# Exploring a minibinder for a HIT family protein

The surface in question is a loop, bordered by parts of a helix and a strand, on a HIT family protein from Ferrovibrio sp. Its designed partner is a helical minibinder of 70 residues.

Target sequence: MTGLPHDDGCIFCKIVKGEALSFKVYEDDLSFAIMDINPFNHGHTLVLSKGHYTNLHEANEDAVAAVARTAKKIAAAVVDAVPNDGVNIVQANGPGAAQSVQHYHLHILPRRLGDNAKLNWSLTPGDHEIIAKQAADIRARL

Starting binder sequence: SEEERRRLAKLLFRLLEEAVEEDDPELAKRVARVSNKLVNDGNLSPSEIEEIWKKVEEFEAEVEERKRRQ

Predicted complex (target, then binder):
């Protein structure tokens, strides 16, 4: 909290400060975990960075690492506490990924076989020449 | 008591809703802080619960005063 970026208009910043209602699961120096009140499935949990960063691209590496470590801890607790056949860790960064709150976070989504999830991963064989070029283009930007 | 905490939570959630309805963001923040303490702290002492009851009475008076100014 102290020395971390903040945005007074952000609902997640208000939650971290205790200025909006939340059902807190966990907190440390850099991360904050709460229940999603509009859950996809029972046990749907959010892990937020405490500092305000719009998305992955803006978040510093310490915030990203802290959120990831907390997500591992919380996911273990969730799958132990809630009936499930597995769990997704999902993060949306930008409008094309349907990011609704502009504050770095990820979702822990308990899953059951046959649930009505809309995680649409249709897989088709790729074009190896296109893939090779895309790999080279990505490497050039590291 | 468990039943007492449940009754307090219902009152605080209603007061939070009313503070939002009256467009009083500073009261809403204060109600939210007390609500968060009640629902997220598993180790509240009887004296802390008593303090929360006093806060609820204060919030109720503030909401009532706000409504009268309408």
């Amino acid at each position: 909290m102290t020395g971390l970026p903040h945005d007074d208009g952000c609902i997640f910043c208000k939650i971290v400060k205790g200025e909006a209602l939340s059902f807190k699961v966990y907190e440390d120096d850099l991360s904050f975990a709460i229940m999603d009140i509009n859950p996809f499935n029972h046990g749907h949990t959010l892990v937020l960075s405490k500092g305000h960063y719009t998305n992955l691209h803006e978040a510093n590496e310490d915030a990203v690492a802290a959120v990831a470590r907390t997500a591992k801890k919380i996911a273990a607790a969730v799958v132990d506490a809630v009936p499930n056949d597995g769990v997704n860790i999902v993060q949306a960064n930008g409008p094309g990924a349907a990011q609704s709150v502009q504050h770095y976070h990820l979702h822990i989504l308990p899953r059951r076989l046959g649930d009505n999830a809309k995680l649409n991963w249709s897989l088709t064989p790729g074009d190896h020449e296109i893939i090779a070029k895309q790999a080279a283009d990505i490497r050039a930007r590291l | 008591s468990e039943e007492e905490r449940r009754r307090l939570a219902k009152l605080l959630f209603r007061l939070l809703e009313e503070a939002v309805e009256e467009d009083d963001p500073e009261l809403a923040k204060r109600v939210a802080r007390v609500s968060n303490k009640l629902v997220n702290d598993g180790n509240l002492s009887p004296s802390e619960i008593e303090e929360i009851w006093k806060k609820v009475e204060e919030f109720e008076a503030e909401v009532e005063e706000r409504k009268r100014r309408q």

All structures and outcomes here come from computation, with nothing measured in the laboratory. Each candidate is made from and compared with the reference, the best design so far. Mutations are always in the binder, and target residues are marked as such.

## 1. L16I

What happens when L16I swaps leucine for its isomer in helix 1?

Result: Predicted binding is reduced. Neither the starting design nor this candidate can be placed reliably on the target, so contacts offer no explanation.

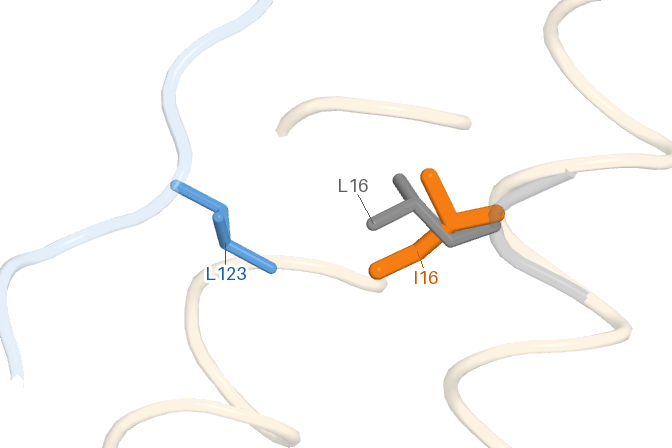
L16I is shown near target L123 with the binders superimposed, the old side chain in gray, the new in orange and the target residue in blue. The close-ups each come from a single predicted structure, whose polar contacts are dashed; some don't hold up in repeat predictions, and the text doesn't count them.

## 2. L16I+A28V+A32L

How does L16I+A28V+A32L fare, with two larger hydrophobic side chains in helix 2?

Result: It scores below the reference. The binding geometry remains uncertain, and the effects of the three mutations cannot be separated.

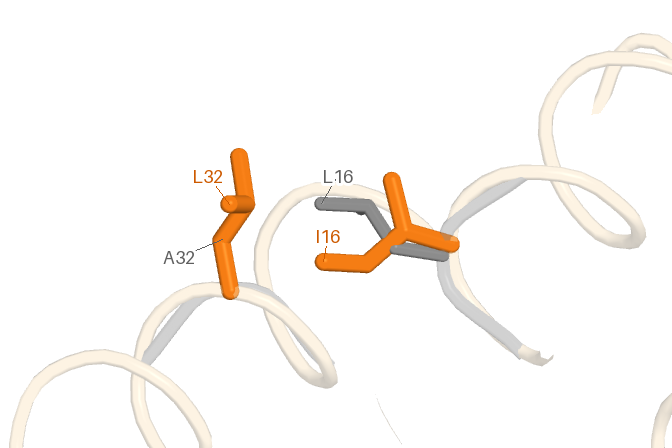
A32L and L16I appear in an overlay, with no target residue close enough to draw.

## 3. E60Q

Does removing a negative charge from helix 3 with E60Q matter?

Result: Predicted binding is essentially unchanged, and the starting design stays the reference. Neither version has a dependable placement to interpret.

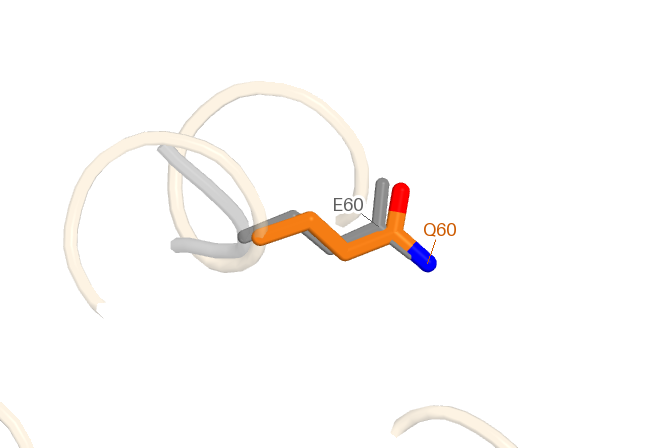
E60Q is shown with no target residue in drawing range.

## 4. A32R

What does A32R do by placing a long, positive side chain in helix 2?

Result: The predicted effect is negative. With both binders' positions unresolved, the loss cannot be traced to a contact.

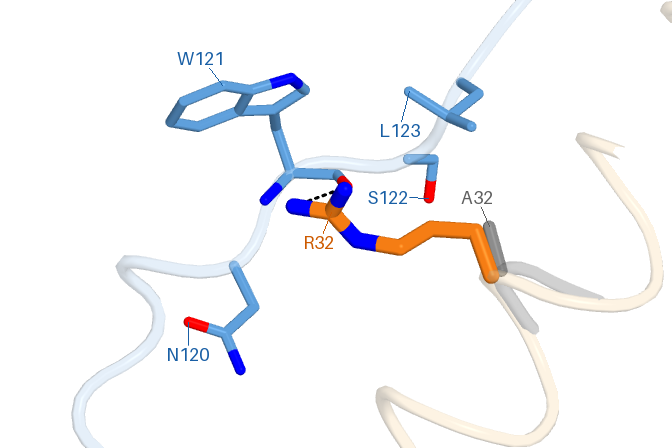
An overlay shows A32R with target N120, W121, S122 and L123.

## 5. K29Q+A32M+N36K

What if K29Q+A32M+N36K moves a positive charge along helix 2 and adds a methionine?

Result: This candidate is expected to be a weaker binder. Again, there is no trustworthy interface to say why.

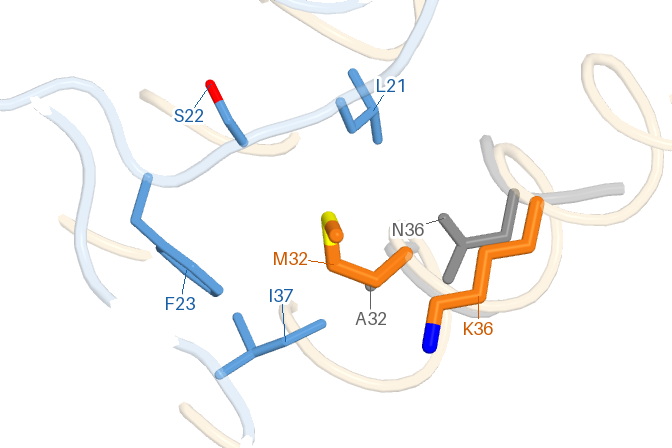
An overlay shows A32M and N36K with target L21, S22, F23 and I37.

## 6. A9I

How does the design respond to A9I, a larger, branched side chain in helix 1?

Result: Predicted binding is improved, and this candidate becomes the reference. The binder now has a credible placement, yet I9 makes no consistent contact with the target, so its benefit may be indirect.

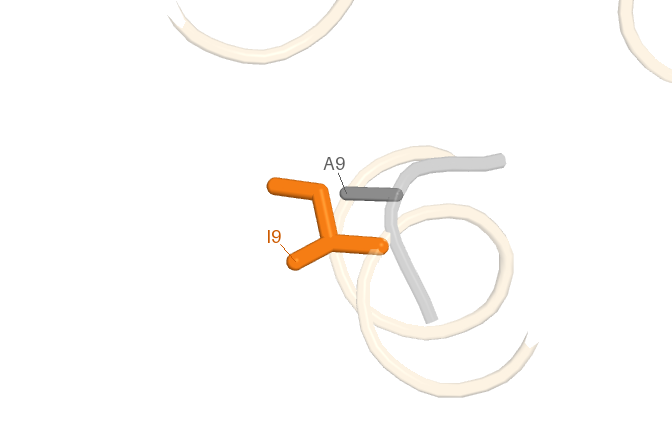
A9I is shown without target residues, as none is near enough.

## 7. L16E

What follows when L16E puts a negative charge in helix 1?

Result: The candidate scores below the reference. L16 rests against target L21, and with glutamate the placement becomes uncertain. Losing a hydrophobic contact may be the cost in this particular design.

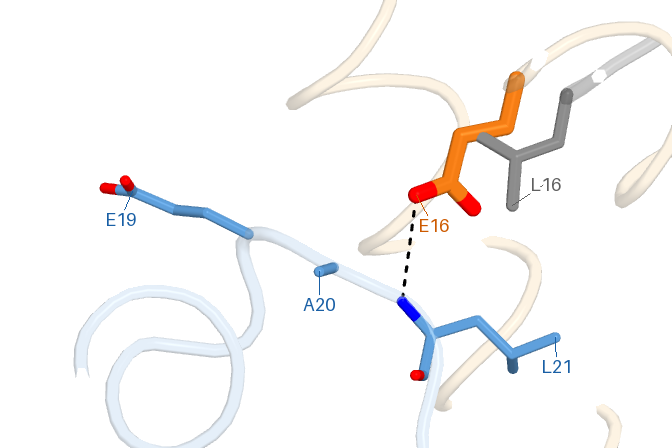
L16E is shown beside target E19, A20 and L21.

## 8. N40W

What is the effect of N40W, which brings a large aromatic ring to helix 2?

Result: Predicted binding is sharply reduced. N40 hydrogen-bonds to the backbone of target S22 and K24, whereas the candidate has no reliable docking position. In this setting, tryptophan apparently fails to make up for the small amide's bonds.

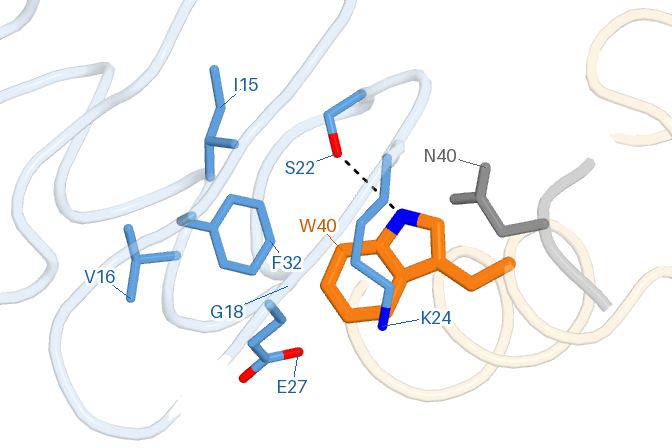
N40W is shown with target residues including G18, S22, K24 and F32.

## 9. V39L

Does one extra carbon in helix 2, through V39L, make a difference?

Result: The predicted effect is negative. V39 lies against target F23, and the interface loses definition with leucine. Since both residues are hydrophobic, the trouble is probably shape within this reference.

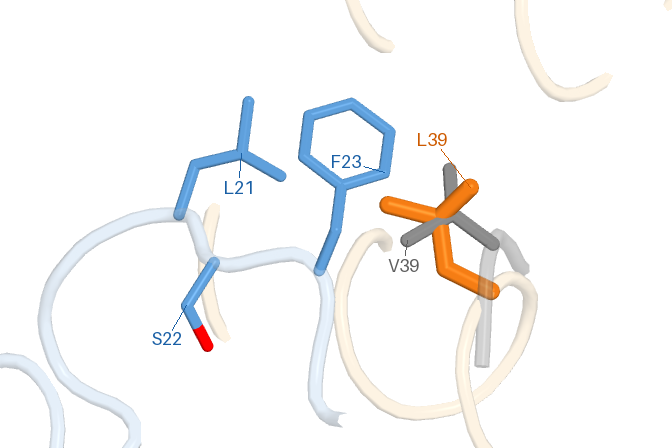
V39L is shown beside target L21, S22 and F23.

## 10. A32K+R33S+N40D

How does A32K+R33S+N40D, which rearranges the charges on helix 2, compare?

Result: It scores far below the reference and cannot be placed with confidence. In the reference, A32 nestles against target E19 and A20. R33 forms a salt bridge with target E19 and a hydrogen bond to the backbone of target K17, while N40 bonds to the backbone of target S22 and K24. Disturbing any of these could contribute.

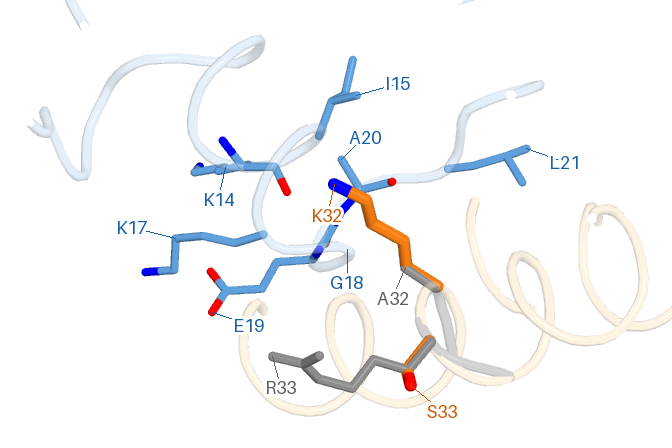
An overlay shows A32K and R33S with target residues including K17, E19 and A20.

## 11. L16E+S35G+N40W

What happens when L16E+S35G+N40W combines two earlier mutations with a glycine in helix 2?

Result: This candidate is expected to be a much stronger binder, and all three mutations carry forward. E16 keeps leucine's contact with target L21 and adds a hydrogen bond to that residue's backbone. W40 trades asparagine's backbone bonds for packing against target K24 and V25. Elsewhere, I9 now meets target F23, and R33 loses its bond to target K17.

G35, like serine before it, only grazes target L21. Because L16E and N40W each hurt alone, the gain depends on the combination. Glycine may leave room for the binder to settle differently, but no candidate isolates S35G.

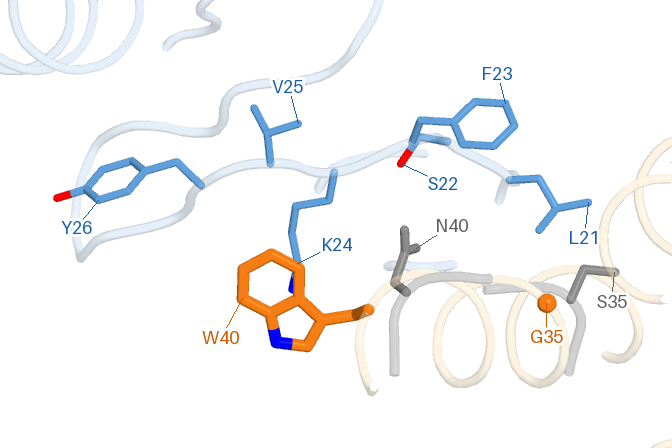
N40W and S35G are shown with the target stretch from L21 to Y26.

## 12. R33Q

What does R33Q do by neutralizing a charge in helix 2?

Result: Predicted binding is about the same, and the reference keeps arginine. The salt bridge to target E19 gives way to a glancing contact with target G18, suggesting that this charge pair adds little.

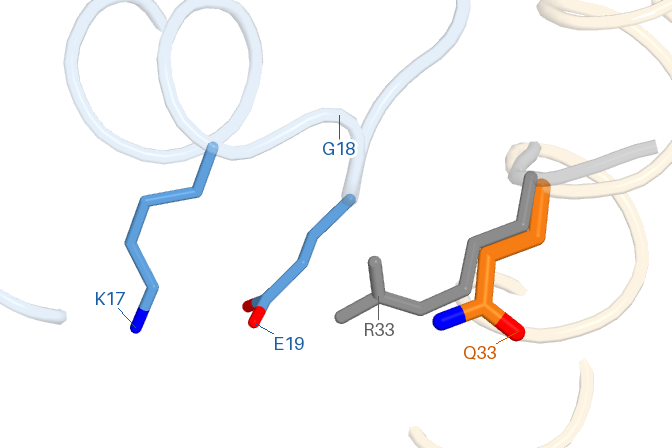
R33Q is shown near target K17, G18 and E19.

## 13. W40E

And if W40E replaces the aromatic ring with an acid?

Result: The candidate scores about level with the reference, so W40 stays. Glutamate loses the contact with target V25 but still lies against target K24 and gains a salt bridge to it. Lysine offers both a hydrocarbon stem and a charged tip, which may explain why either partner serves.

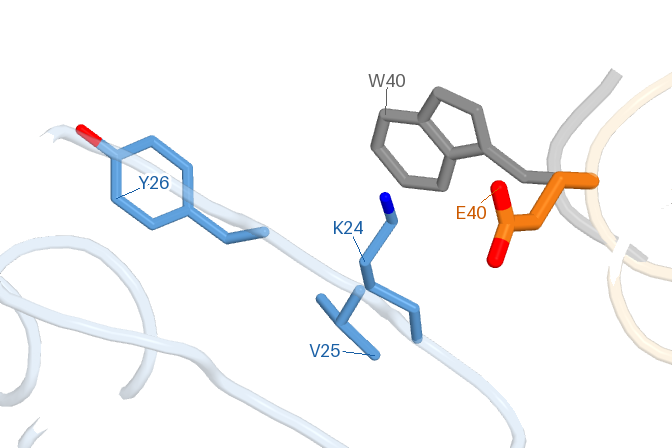
W40E is shown with target K24, V25 and Y26.

## 14. A32K

How does A32K behave on its own?

Result: The predicted effect is strongly negative. Alanine's methyl group fits against target E19, A20 and L21, while lysine leaves the binder without a clear placement. Although the acidic target E19 is nearby, there is probably too little room for a long side chain.

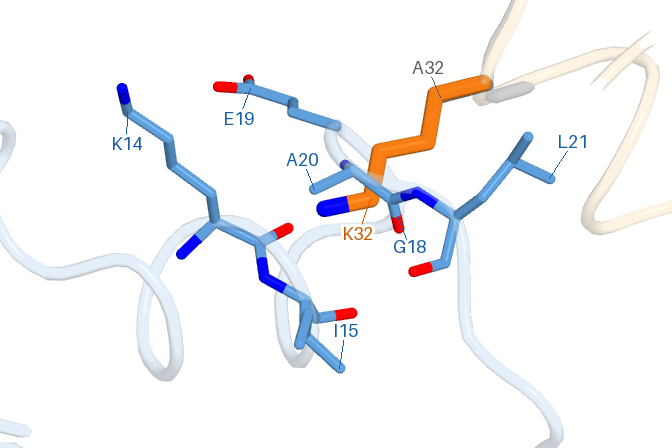
An overlay shows A32K with target residues including E19, A20 and L21.

## 15. I9S+L12K+F13M

What comes of making helix 1 more polar with I9S+L12K+F13M?

Result: The candidate is expected to be a much weaker binder. In the reference, I9 contacts target F23, L12 brushes target L21, and F13 presses on both. The mutated binder has no dependable interface, plausibly because this hydrophobic cluster is lost, though no single mutation can be blamed.

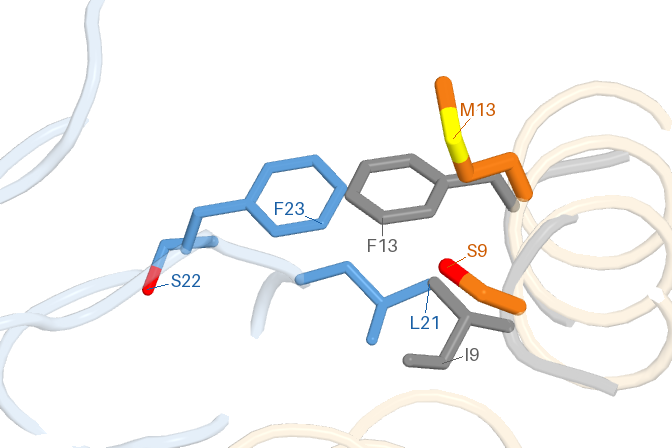
An overlay shows F13M and I9S with target L21, S22 and F23.

## 16. L12F

What does an aromatic ring in helix 1, introduced by L12F, change?

Result: The candidate scores above the reference and replaces it. F12 packs against target L21, which leucine only skimmed, so fuller hydrophobic coverage is a likely reason. W40 also exchanges its contact with target V25 for one with target F32 and gains a hydrogen bond to the backbone of target S22.

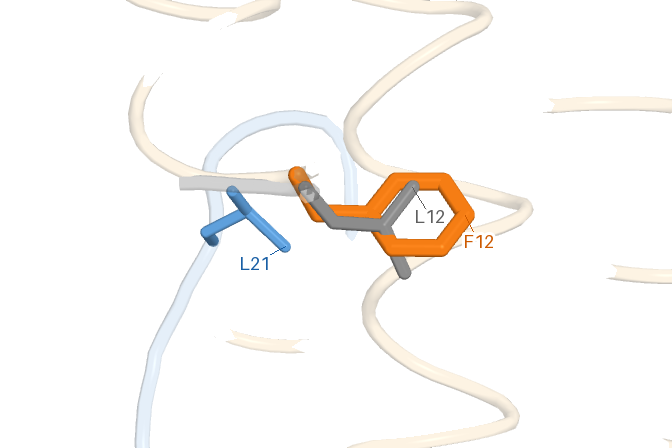
L12F is shown beside target L21.

## 17. V39L

How does V39L fare in the current reference?

Result: Predicted binding is improved, and the mutation is kept. Where valine touches only target F23, leucine reaches target L21, S22 and F23. The same mutation hurt in candidate 9, so the changes adopted since then presumably let the longer side chain fit.

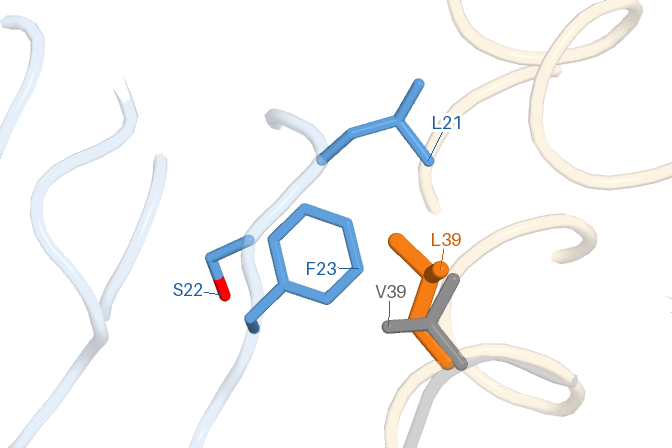
V39L is shown with target L21, S22 and F23.

## 18. I9T+E16F+A32E

What happens when I9T+E16F+A32E redistributes polar and hydrophobic groups across helices 1 and 2?

Result: Predicted binding is greatly reduced, and the placement becomes unreliable. I9 only lightly touches target F23 in the reference. Phenylalanine's side chain cannot reproduce the hydrogen bond from E16 to target L21, and E32 may crowd target E19 and A20 or repel the former. These possible causes cannot be separated.

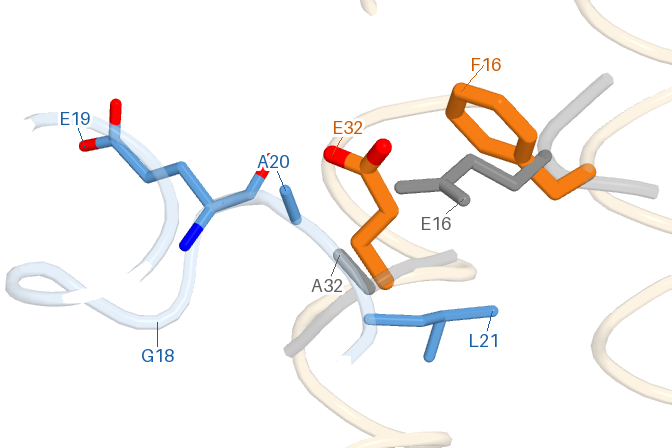
A32E and E16F are shown with target G18, E19, A20 and L21.

## What this target wants from a binder

The best design is candidate 17, which carries A9I+L12F+L16E+S35G+V39L+N40W. It has a confidently modelled interface and is expected to be a much stronger binder than the starting design.

Final binder sequence: SEEERRRLIKLFFRLEEEAVEEDDPELAKRVARVGNKLLWDGNLSPSEIEEIWKKVEEFEAEVEERKRRQ

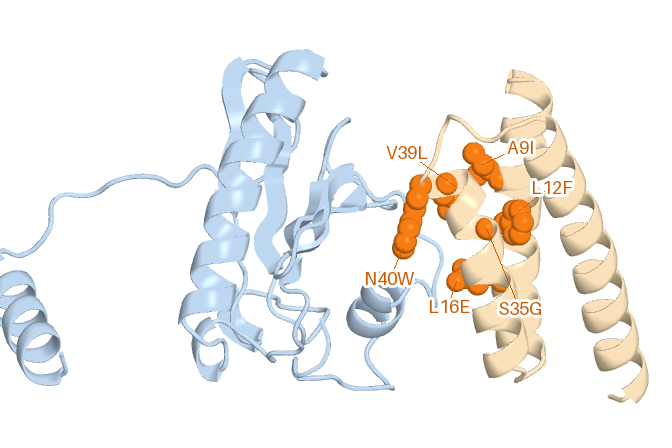
The final complex is shown with the target in pale blue, the binder in pale orange and the side chains that differ from the start as orange spheres.

The predictions favor hydrophobic coverage of target L21 and F23, supplied by binder F12, F13 and L39. They also favor polar groups that engage the loop's backbone: E16 bonds to target L21, and N36 to target G18, A20 and S22. W40 contributes both kinds of contact, packing against target G18, K24 and F32 while bonding to target S22, although glutamate does about as well where tested. Binder K29 and R33 meet target E19, but the salt bridge from R33 appears dispensable.

The predictions argue against making the contact face of helix 1 broadly polar, and against enlarging binder A32, since every candidate that does so scores below its reference. They favor E16, L39 and W40 only in context: each hurts when added alone to the A9I design, and they succeed in combinations that include G35.